# Fitting an antibody to a basic helix and an acidic tail

The UPF0102 protein GCM10007877_21000, from Gammaproteobacteria, posed a problem of mixed chemistry. Its binding site combined a helix rich in positive charge, a hydrophobic patch, and a C-terminal tail carrying an aspartate and a tyrosine. An antibody Fv had to accommodate all of these at once.

Target sequence: MFPPFKPSKPQKPSHPSPSKASNSSPSSSGQLAEQAAKVHLESQGLQWVNSNYRCKMGEIDLIMLDGNTLVFVEVRLRKRNHFATALESITPRKQQKIIKAAHRFLSQHPHFQHHNCRFDVIGMDYTSNKPCNIEWITSAFDAY

Starting Fv: VH: QITLKESGPTLVKPTQTLTLTCTVSGFSLTRASVHWIRQPPGKALEWLGVIESAGRKEYNAAFMSRLTITKDNSKNQVVLTMNNMDPVDTATYYCARGPKLITMFAYWGQGTLVTVSS VL: DIQMTQSPSSLSASVGDRVTITCKASQDIDDNLAWYQQKPGKAPKLLIYDATNRITGVPDRFSGSGYGTDFTFTISSLQPEDIATYFCQQNDSITITFGQGTKLEIK

Structure prediction before any mutation:
């Protein structure tokens, strides 16, 4: 009848791709971009911590660990024929929302309280149903 | 303990270039932004610009034609250069930064009054 | 640039009074607003960030509220040491702007 002895855990959505609130299915271009960014950062030696962290203040696409540094990552798909860097596509208001979400994450995970923090941006193109031309900007913006 | 301190001339003649230095302690310039903000006597604060940890700069459009902010990470110094000073530029000049993950100014230098007159 | 219109420009109140200062942004800034206290000859002191959050060590009598364009700063019971100029700041845009300030005096 029931999962073997999973006390008090809420049941996960039973559908293979139920990401309606996040507006993503496993094959969406946004979700493919985030997965490609994660794989790229792991190949560079970073450790995955969390994906799609949300709170009422904002959201963070990826949270990674680079040694003693907690890295908050925004993933951007560049528009076709757009020449601006991925960073230029992130408004000051969006930066504030990411920073506020990072602050909330730190308050909820006190074992990271003494880690250094930084904000990185990964930009990429999406062509032929796959992400390409990955641009990784470390310390892309600061939280004073 | 995080500290910032402004130093430089207190009197400048019209048309001269102002150079102010912000010396920081208790943090690395490679991990934080430093802002320059001024306050004319009896008036509101005016944000001048920022130099970020990675070296990117943003300037207030009203000053950007004559304003340069640079830094030397190894010396813990951030330098403001403002060309073609005018008596209306008389103000107290501050450098400042925020606390961790809070985008407001919690740490200020003591400020230095710069008077522009003949 | 986002204009921050602050009122009143000056205010006189007695110890123990509730003091209210307002700040209006020329456009929606979400909660991207701070409140500062500045005493004569001193650098500003940050009291409230993100419209409602007190900085550690700031007394409970100081509070902030608001979202969007209309923001309020309150001192619930005025103390003699609260004589200062108070002003708001937005950081929703690239160019940071400040209110002109409210000079607070004790009767």
């Amino acid at each position: 009848m029931f999962p073997p002895f999973k006390p008090s855990k809420p049941q996960k959505p039973s559908h293979p791709s139920p990401s309606k609130a996040s507006n993503s299915s496993p094959s969406s271009s946004g979700q493919l971009a985030e997965q490609a960014a994660k794989v790229h950062l792991e190949s560079q030696g970073l450790q995955w911590v969390n994906s799609n962290y949300r709170c009422k203040m904002g959201e963070i696409d990826l949270i990674m660990l680079d040694g003693n540094t907690l890295v908050f990552v925004e993933v951007r798909l560049r528009k076709r024929n757009h020449f601006a860097t991925a960073l230029e596509s992130i408004t000051p208001r969006k930066q504030q929302k990411i920073i506020k979400a990072a602050h909330r994450f730190l308050s909820q995970h006190p074992h990271f309280q003494h880690h250094n923090c930084r904000f990185d941006v990964i930009g990429m193109d999406y062509t032929s149903n796959k992400p390409c031309n990955i641009e990784w900007i470390t310390s892309a913006f600061d939280a004073y | 303990q995080i500290t910032l301190k402004e130093s430089g001339p207190t009197l400048v003649k019209p048309t001269q270039t102002l150079t102010l230095t912000c010396t920081v302690s208790g943090f690395s310039l490679t991990r934080a932004s430093v802002h320059w903000i001024r306050q004319p006597p009896g008036k509101a604060l005016e944000w001048l610009g920022v130099i970020e940890s990675a070296g990117r700069k943003e300037y207030n459009a009203a000053f950007m034609s004559r304003l340069t902010i640079t830094k030397d990470n190894s010396k813990n110094q951030v330098v403001l250069t403002m060309n073609n000073m005018d008596p209306v530029d008389t103000a107290t000049y501050y450098c400042a930064r925020g606390p961790k993950l809070i985008t407001m100014f919690a740490y200020w230098g003591q400020g230095t009054l710069v008077t522009v007159s003949s | 640039d986002i204009q921050m219109t602050q009122s009143p420009s000056s205010l006189s109140a007695s110890v123990g009074d509730r003091v209210t200062i307002t700040c209006k942004a020329s456009q929606d800034i979400d909660d991207n607003l701070a409140w500062y206290q500045q005493k004569p000859g001193k650098a500003p002191k940050l009291l409230i960030y993100d419209a409602t959050n007190r900085i550690t060590g700031v007394p409970d009598r100081f509070s902030g509220s608001g979202y969007g364009t209309d923001f309020t700063f309150t001192i619930s019971s005025l103390q003699p040491e609260d004589i200062a100029t108070y002003f708001c700041q937005q950081n929703d845009s690239i160019t940071i702007t400040f209110g002109q300030g409210t000079k607070l005096e004790i009767k």

Nothing was measured in a lab: both the structures and the effects of the mutations were computed predictions. In each round, a script mutated the best design so far, called the parent sequence, and the variant was ranked against it. Antibody residues carry H: or L: for the heavy or light chain, numbered sequentially along each, while target residues have no prefix.

## The heavy chain around Asp142

Round 1 made H:E52H in CDR-H2, where H:Glu52 lay against Asp142 of the target's tail. The variant's predicted binding outperformed that of the starting design, and it became the parent sequence.

The histidine only grazed Asp142. Elsewhere, H:Arg97 and H:Lys100 replaced H:His35 against Tyr144, and H:Leu101 gained a backbone hydrogen bond with Ala143, although H:Ser33 lost its backbone bond to Asp142. Since the new side chain touched so little, the benefit probably came from removing the repulsion between neighboring carboxylates.

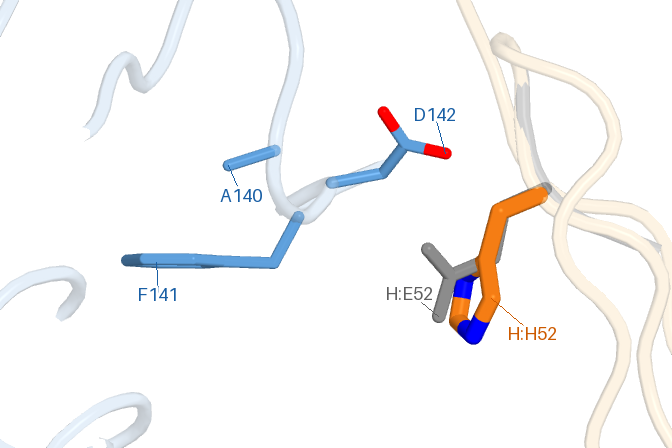
H:E52H beside Ala140, Phe141 and Asp142, with the old side chain in gray, the new one in orange and target residues in blue. The close-ups each come from a single predicted structure, whose polar contacts are dashed; the discussion ignores those that don't recur across predictions.

Round 2 paired H:A32R in CDR-H1 with H:P99D in CDR-H3. H:Ala32 had brushed Asp142 and Tyr144, and H:Pro99 had brushed Ala143 and Tyr144. As far as predicted binding went, the pair was detrimental.

Neither new residue made substantial contact, and the contacts gained in round 1 disappeared as H:His35 and H:Thr103 took over at Tyr144. Either added charge, or the loss of proline's rigidity, may have shifted how the tail sat.

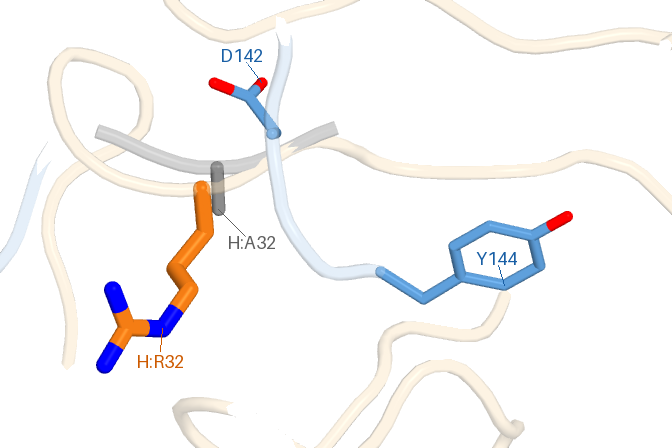
H:A32R with target residues Asp142 and Tyr144.

Round 3 combined H:S53D and H:K100E. H:Ser53 had hydrogen-bonded to Asp142 through both backbone and side chain, while H:Lys100 had bonded to the backbone of Gln113 and His115 and leaned on Tyr144. By prediction, these mutations severely impaired binding.

The variant could not be placed reliably on the target, so any explanation rested on the parent's structure. There, an aspartate would face the like charge of Asp142, and a glutamate could not donate hydrogen bonds to backbone carbonyls as lysine did.

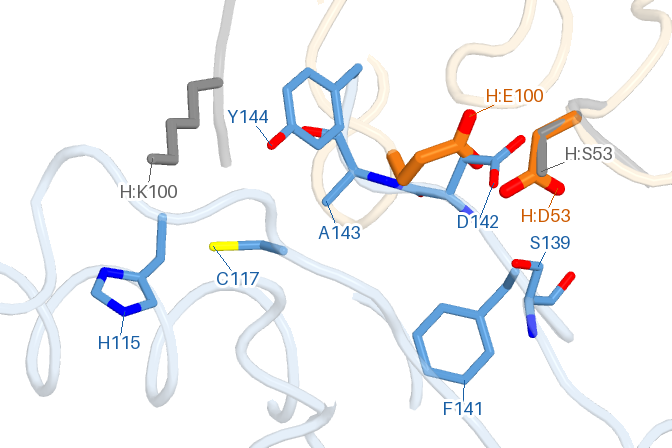
H:K100E and H:S53D laid onto the parent's pose, with target residues including His115, Asp142 and Tyr144.

Round 4 introduced H:S33D and H:R97G. The serine had hydrogen-bonded to Asp142, and the arginine had rested against Tyr144. Set against the parent sequence, the variant's computed binding came out far worse.

Again, no dependable bound structure emerged. Placing an acid beside Asp142 plausibly restored the repulsion, while glycine took away a side chain that supported Tyr144. Their shares of the damage could not be separated.

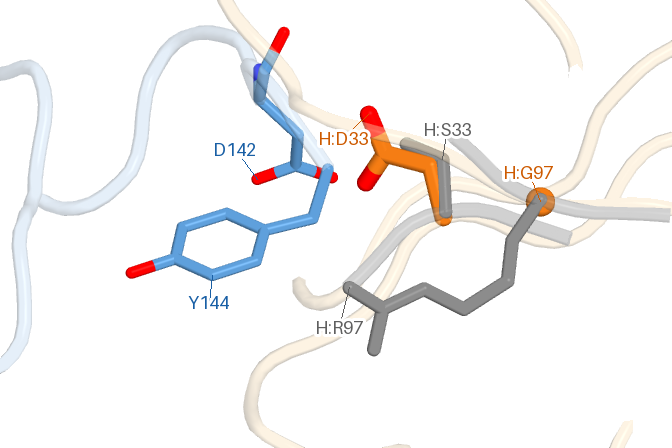
H:S33D and H:R97G laid onto the parent's pose near Asp142 and Tyr144.

## Arg93 on the helix and Tyr144 on the tail

Round 5 changed both chains, with H:S33P and L:D92F. H:Ser33 had its hydrogen bond to Asp142, and L:Asp92 in CDR-L3 had formed a salt bridge with Arg93. In modelled binding, the variant underperformed the parent sequence.

Proline pressed against Asp142 and Tyr144, and H:His52 picked up a hydrogen bond to Asp142, but the backbone bond from H:Leu101 to Ala143 was lost. Phenylalanine lay against Arg93 without balancing its charge, and L:Asp28 lost its bond to that arginine. Either site could have accounted for the decline.

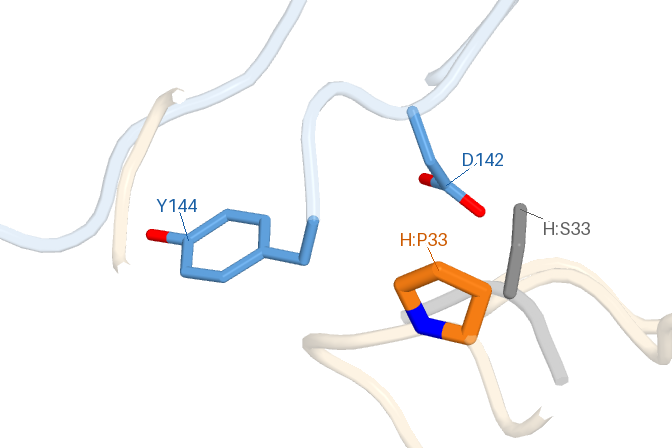
H:S33P with target residues Asp142 and Tyr144.

Round 6 tried H:A32T alone, at the alanine that sat just within reach of Asp142 and Tyr144. For predicted binding, the mutation was about neutral, and it was not kept. Threonine made fuller contact with Tyr144, but that extra packing apparently counted for little.

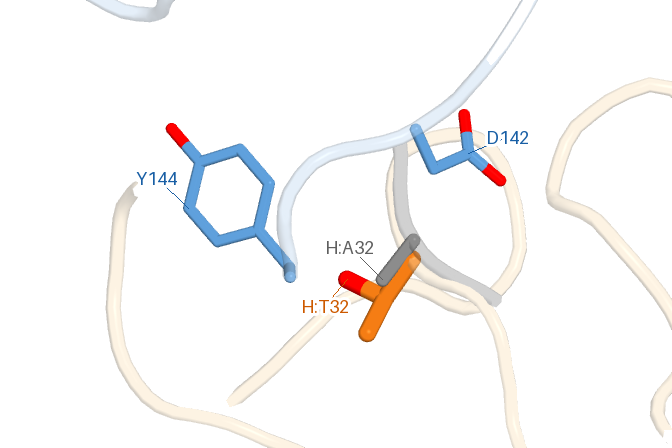
H:A32T beside Asp142 and Tyr144.

Round 7 made L:D92E, lengthening the acid that paired with Arg93 by one methylene group. The prediction was that this impaired binding.

Glutamate kept the salt bridge and added packing against Arg93, so the local contacts did not explain the result. Across the interface, H:Arg97 and H:Lys100 gave up Tyr144 to H:His35, which suggested that the longer side chain may have nudged the whole pose.

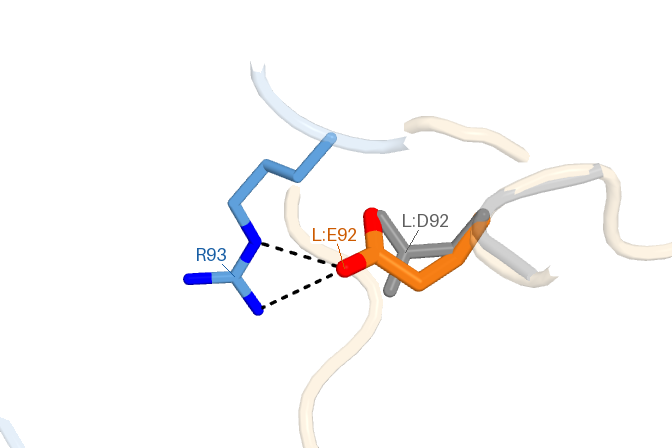
L:D92E beside Arg93, with the parent laid onto the variant's pose.

Round 8 combined L:N32D with L:D92W. L:Asn32 in CDR-L1 had touched Gln96 and hydrogen-bonded to the target's Lys100, while L:Asp92 had paired with Arg93. Compared with the parent sequence, predicted binding was far worse.

There was no trustworthy pose to inspect. Bulky tryptophan could not keep the salt bridge, and the new aspartate joined an already acidic loop, so either might have been responsible. Every variant that replaced L:Asp92 had fallen behind, though only round 7 isolated that position.

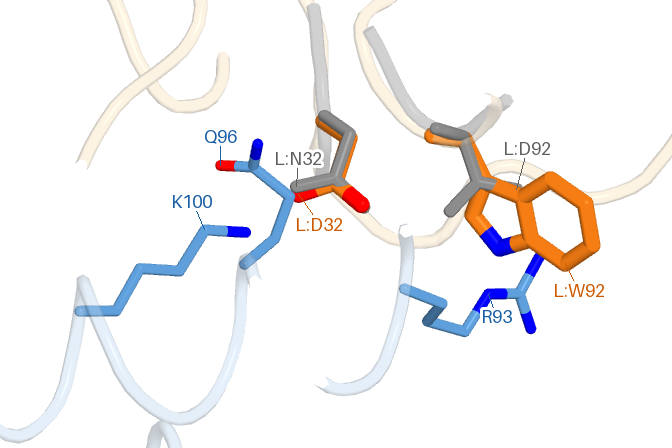
L:N32D and L:D92W laid onto the parent's pose near the target's Arg93, Gln96 and Lys100.

## The amides of Asn116 and Gln96

Round 9 tested H:R31L in CDR-H1, where arginine lay against Asn116 on a target strand. The variant's expected binding paralleled that of the parent sequence, which stayed in place. Leucine touched Asn116 too, suggesting that this contact did not need a positive charge.

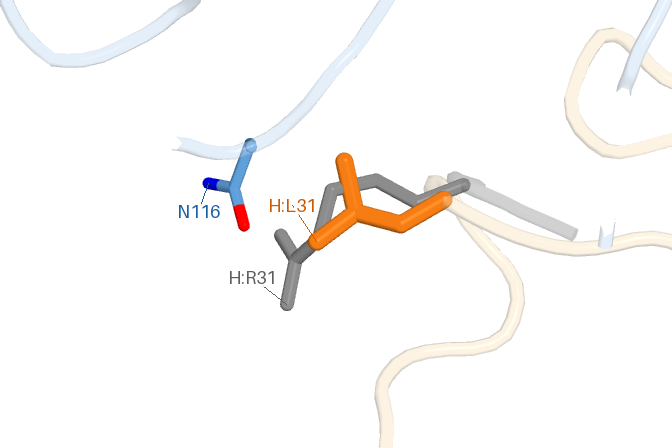
H:R31L beside Asn116.

Round 10 made L:N91Q in CDR-L3, where the parent's asparagine only skimmed Gln96. In terms of computed binding, the mutation was roughly neutral and was left behind. The longer glutamine reached Gln96 to pack and form a hydrogen bond, a gain perhaps offset by the cost of ordering a more flexible side chain.

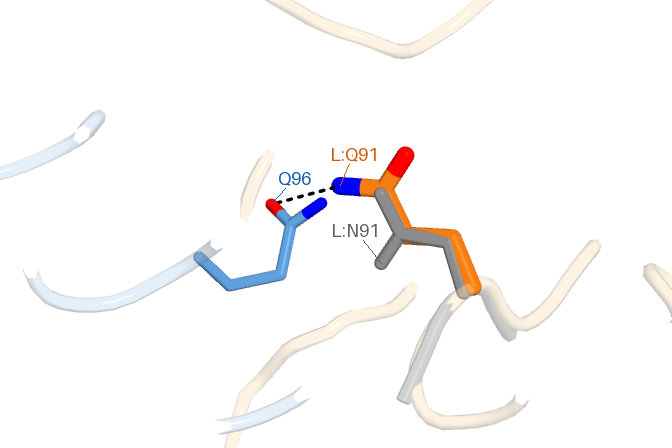
L:N91Q beside Gln96.

## The heavy-chain loops between strand and tail

Round 11 paired H:S33A with H:P99K. Serine had offered its hydroxyl to Asp142, and proline had made only glancing contact with Ala143 and Tyr144. Together the mutations were predicted to improve binding, and both joined H:E52H in the parent sequence.

Alanine stayed against Asp142, and H:His52 took over the hydrogen bonding, while H:Thr103 lost contact with Ile99. The lysine touched the tail as lightly as proline had. Its positive charge may have suited the acidic tail, or the loop may have relaxed without proline, but neither mutation could be credited alone.

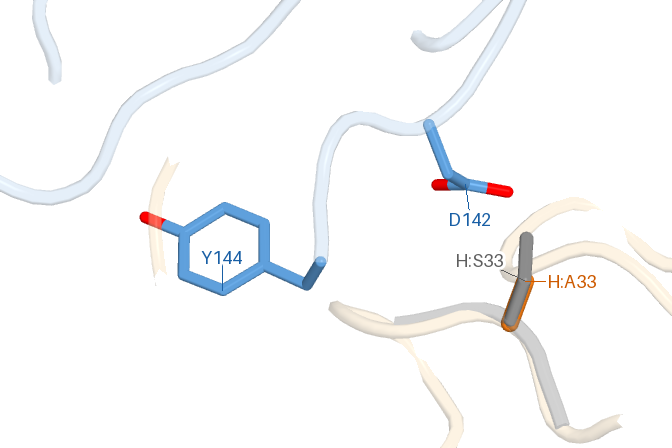
H:S33A with target residues Asp142 and Tyr144.

Round 12 brought H:R31S and H:A54L. Arginine had rested on Asn116, and alanine in CDR-H2 had scarcely reached Ser139. Against the updated parent sequence, modelled binding came out worse.

Leucine now met Ser139, but serine lost Asn116 and only brushed Tyr144, and H:Thr103 came away from Ala143. Serine may have been too short for a place that accepted arginine or leucine, although the added bulk at H:54 could also have hurt.

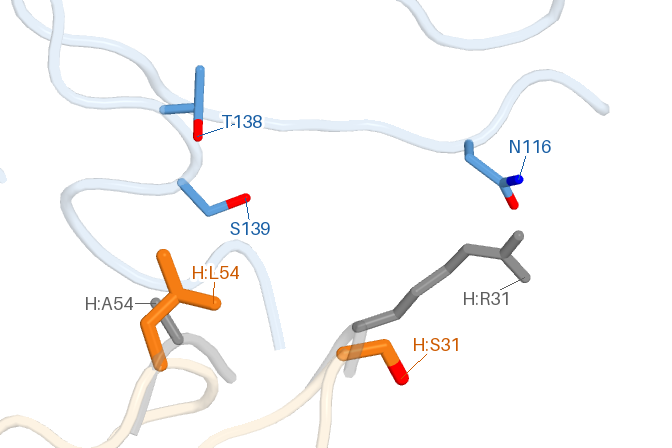
H:R31S and H:A54L with Asn116, Thr138 and Ser139.

Round 13 made H:K100N, changing the CDR-H3 lysine that bonded to the backbone of Gln113 and His115 and lay along Tyr144. The variant's predicted binding fell far below that of the parent sequence.

Asparagine held no consistent contact with the target. Its neighbor H:Leu101 also lost its packing against Cys117 and its backbone bond with Ala143. Lysine's long reach and terminal ammonium group probably anchored the loop, a reading that also fitted the glutamate variant in round 3.

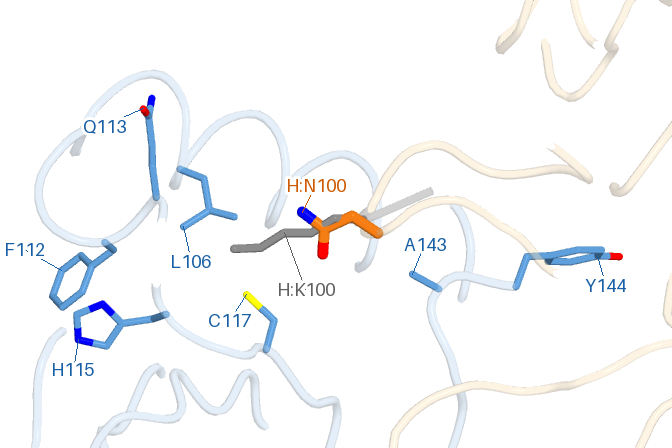
H:K100N among target residues including Gln113, His115, Cys117 and Tyr144.

Round 14 applied H:R31L to the parent that now carried H:Ala33 and H:Lys99, in which arginine still touched Asn116. As far as predicted binding went, the mutation was beneficial, and it was carried forward.

Leucine contacted Tyr144 as well as Asn116. H:Ala32 also settled against Tyr144, H:Ala33 formed a backbone hydrogen bond with it, and H:His52 packed against Asp142, although some contacts with His103 and Ala143 were lost. Because the same mutation had been neutral in round 9, its value seemed to depend on one or both of the round 11 mutations, which may have let CDR-H1 lie closer to the tail.

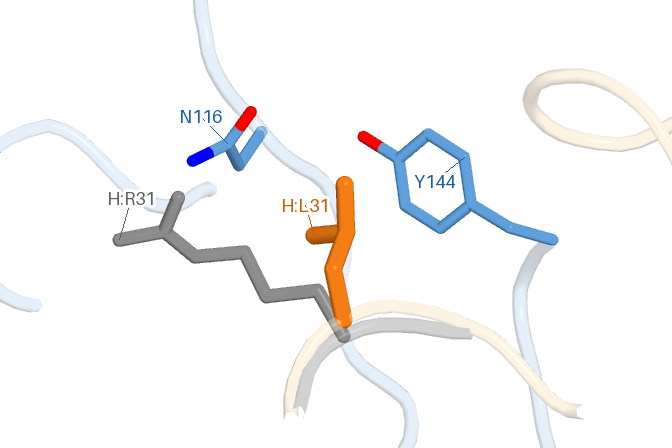
H:R31L with target residues Asn116 and Tyr144.

## The target's Lys100 and the hydrophobic patch

Round 15 made L:D31A in CDR-L1, where aspartate had formed a salt bridge with the target's Lys100. The mutation was expected to weaken binding and was not kept.

Alanine found no lasting partner. L:Asp28 gained a salt bridge with Arg93 and H:Ile102 regained contact with His103, but these apparently did not make up for the missing charge pair.

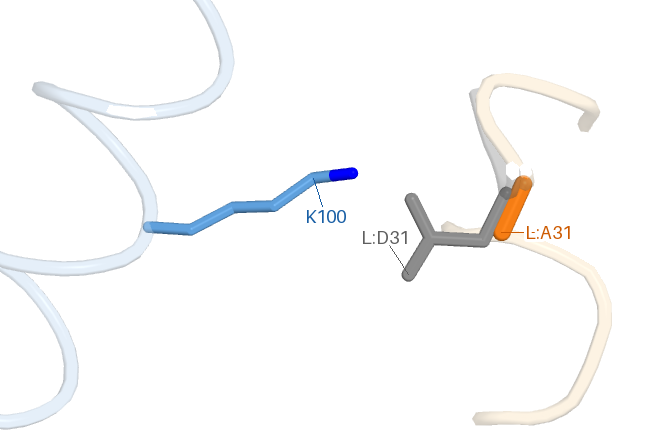
L:D31A beside the target's Lys100.

Round 16 tested H:L101Y in CDR-H3. Leucine had nestled among Ala102, His103, Leu106, Cys117, Phe119 and Ala143. Relative to the parent sequence, computed binding was worse.

Tyrosine kept those neighbors and the backbone bond with Ala143, and it also reached Phe72. However, H:Leu31 lost its packing against Tyr144, as did H:His52 against Asp142 and H:Lys100 against Cys117. The larger, more polar side chain probably fitted the patch only at the expense of the surrounding loops.

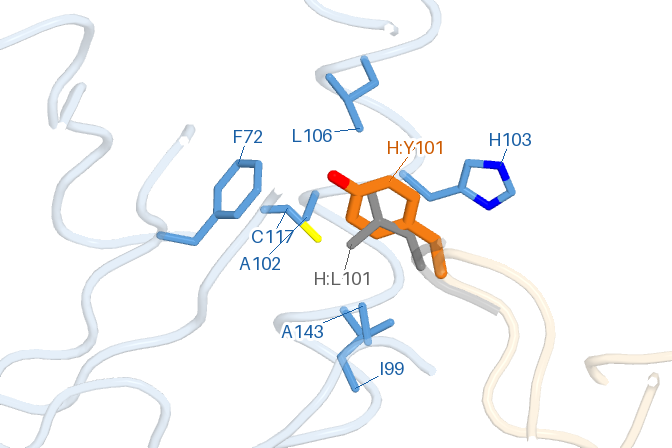
H:L101Y among target residues including Phe72, Ala102, His103, Leu106 and Cys117.

## The whole interface

The highest-ranked design was the round 14 variant, which carried H:R31L, H:S33A, H:E52H and H:P99K with an unchanged light chain. Its predicted binding was far better than that of the start.

Final Fv: VH: QITLKESGPTLVKPTQTLTLTCTVSGFSLTLAAVHWIRQPPGKALEWLGVIHSAGRKEYNAAFMSRLTITKDNSKNQVVLTMNNMDPVDTATYYCARGKKLITMFAYWGQGTLVTVSS VL: DIQMTQSPSSLSASVGDRVTITCKASQDIDDNLAWYQQKPGKAPKLLIYDATNRITGVPDRFSGSGYGTDFTFTISSLQPEDIATYFCQQNDSITITFGQGTKLEIK

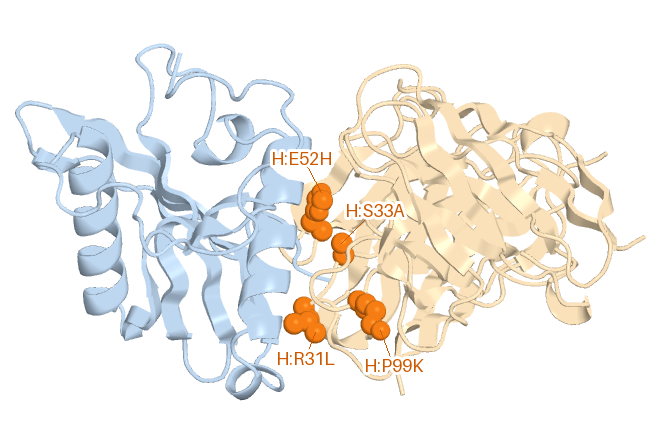
The whole final complex, with the target in pale blue, the antibody in pale orange and side chains that differ from the start as orange spheres.

In CDR-H3, the predictions favored a long, positive hydrogen-bond donor at H:100 to reach the backbone of Gln113 and His115, and leucine over tyrosine at H:101 for the hydrophobic patch. Along the basic helix they favored light-chain acids, with L:Asp31 facing the target's Lys100 and L:Asp92 facing Arg93, where even glutamate fared worse.

Around Asp142, the preferred design offered uncharged hydrogen-bond partners in H:His52 and H:Ser53. Tyr144 was supported by H:Arg97 and by a hydrophobic H:Leu31, which helped only once H:Ala33 and H:Lys99 were present.

The predictions argued against acids near Asp142, most directly at H:52, and against shortening H:Lys100 or removing the light chain's salt bridges. They also gave little reason to enlarge a side chain merely to add contact, since longer residues at H:32, H:101, L:91 and L:92 touched more of the target without improving modelled binding.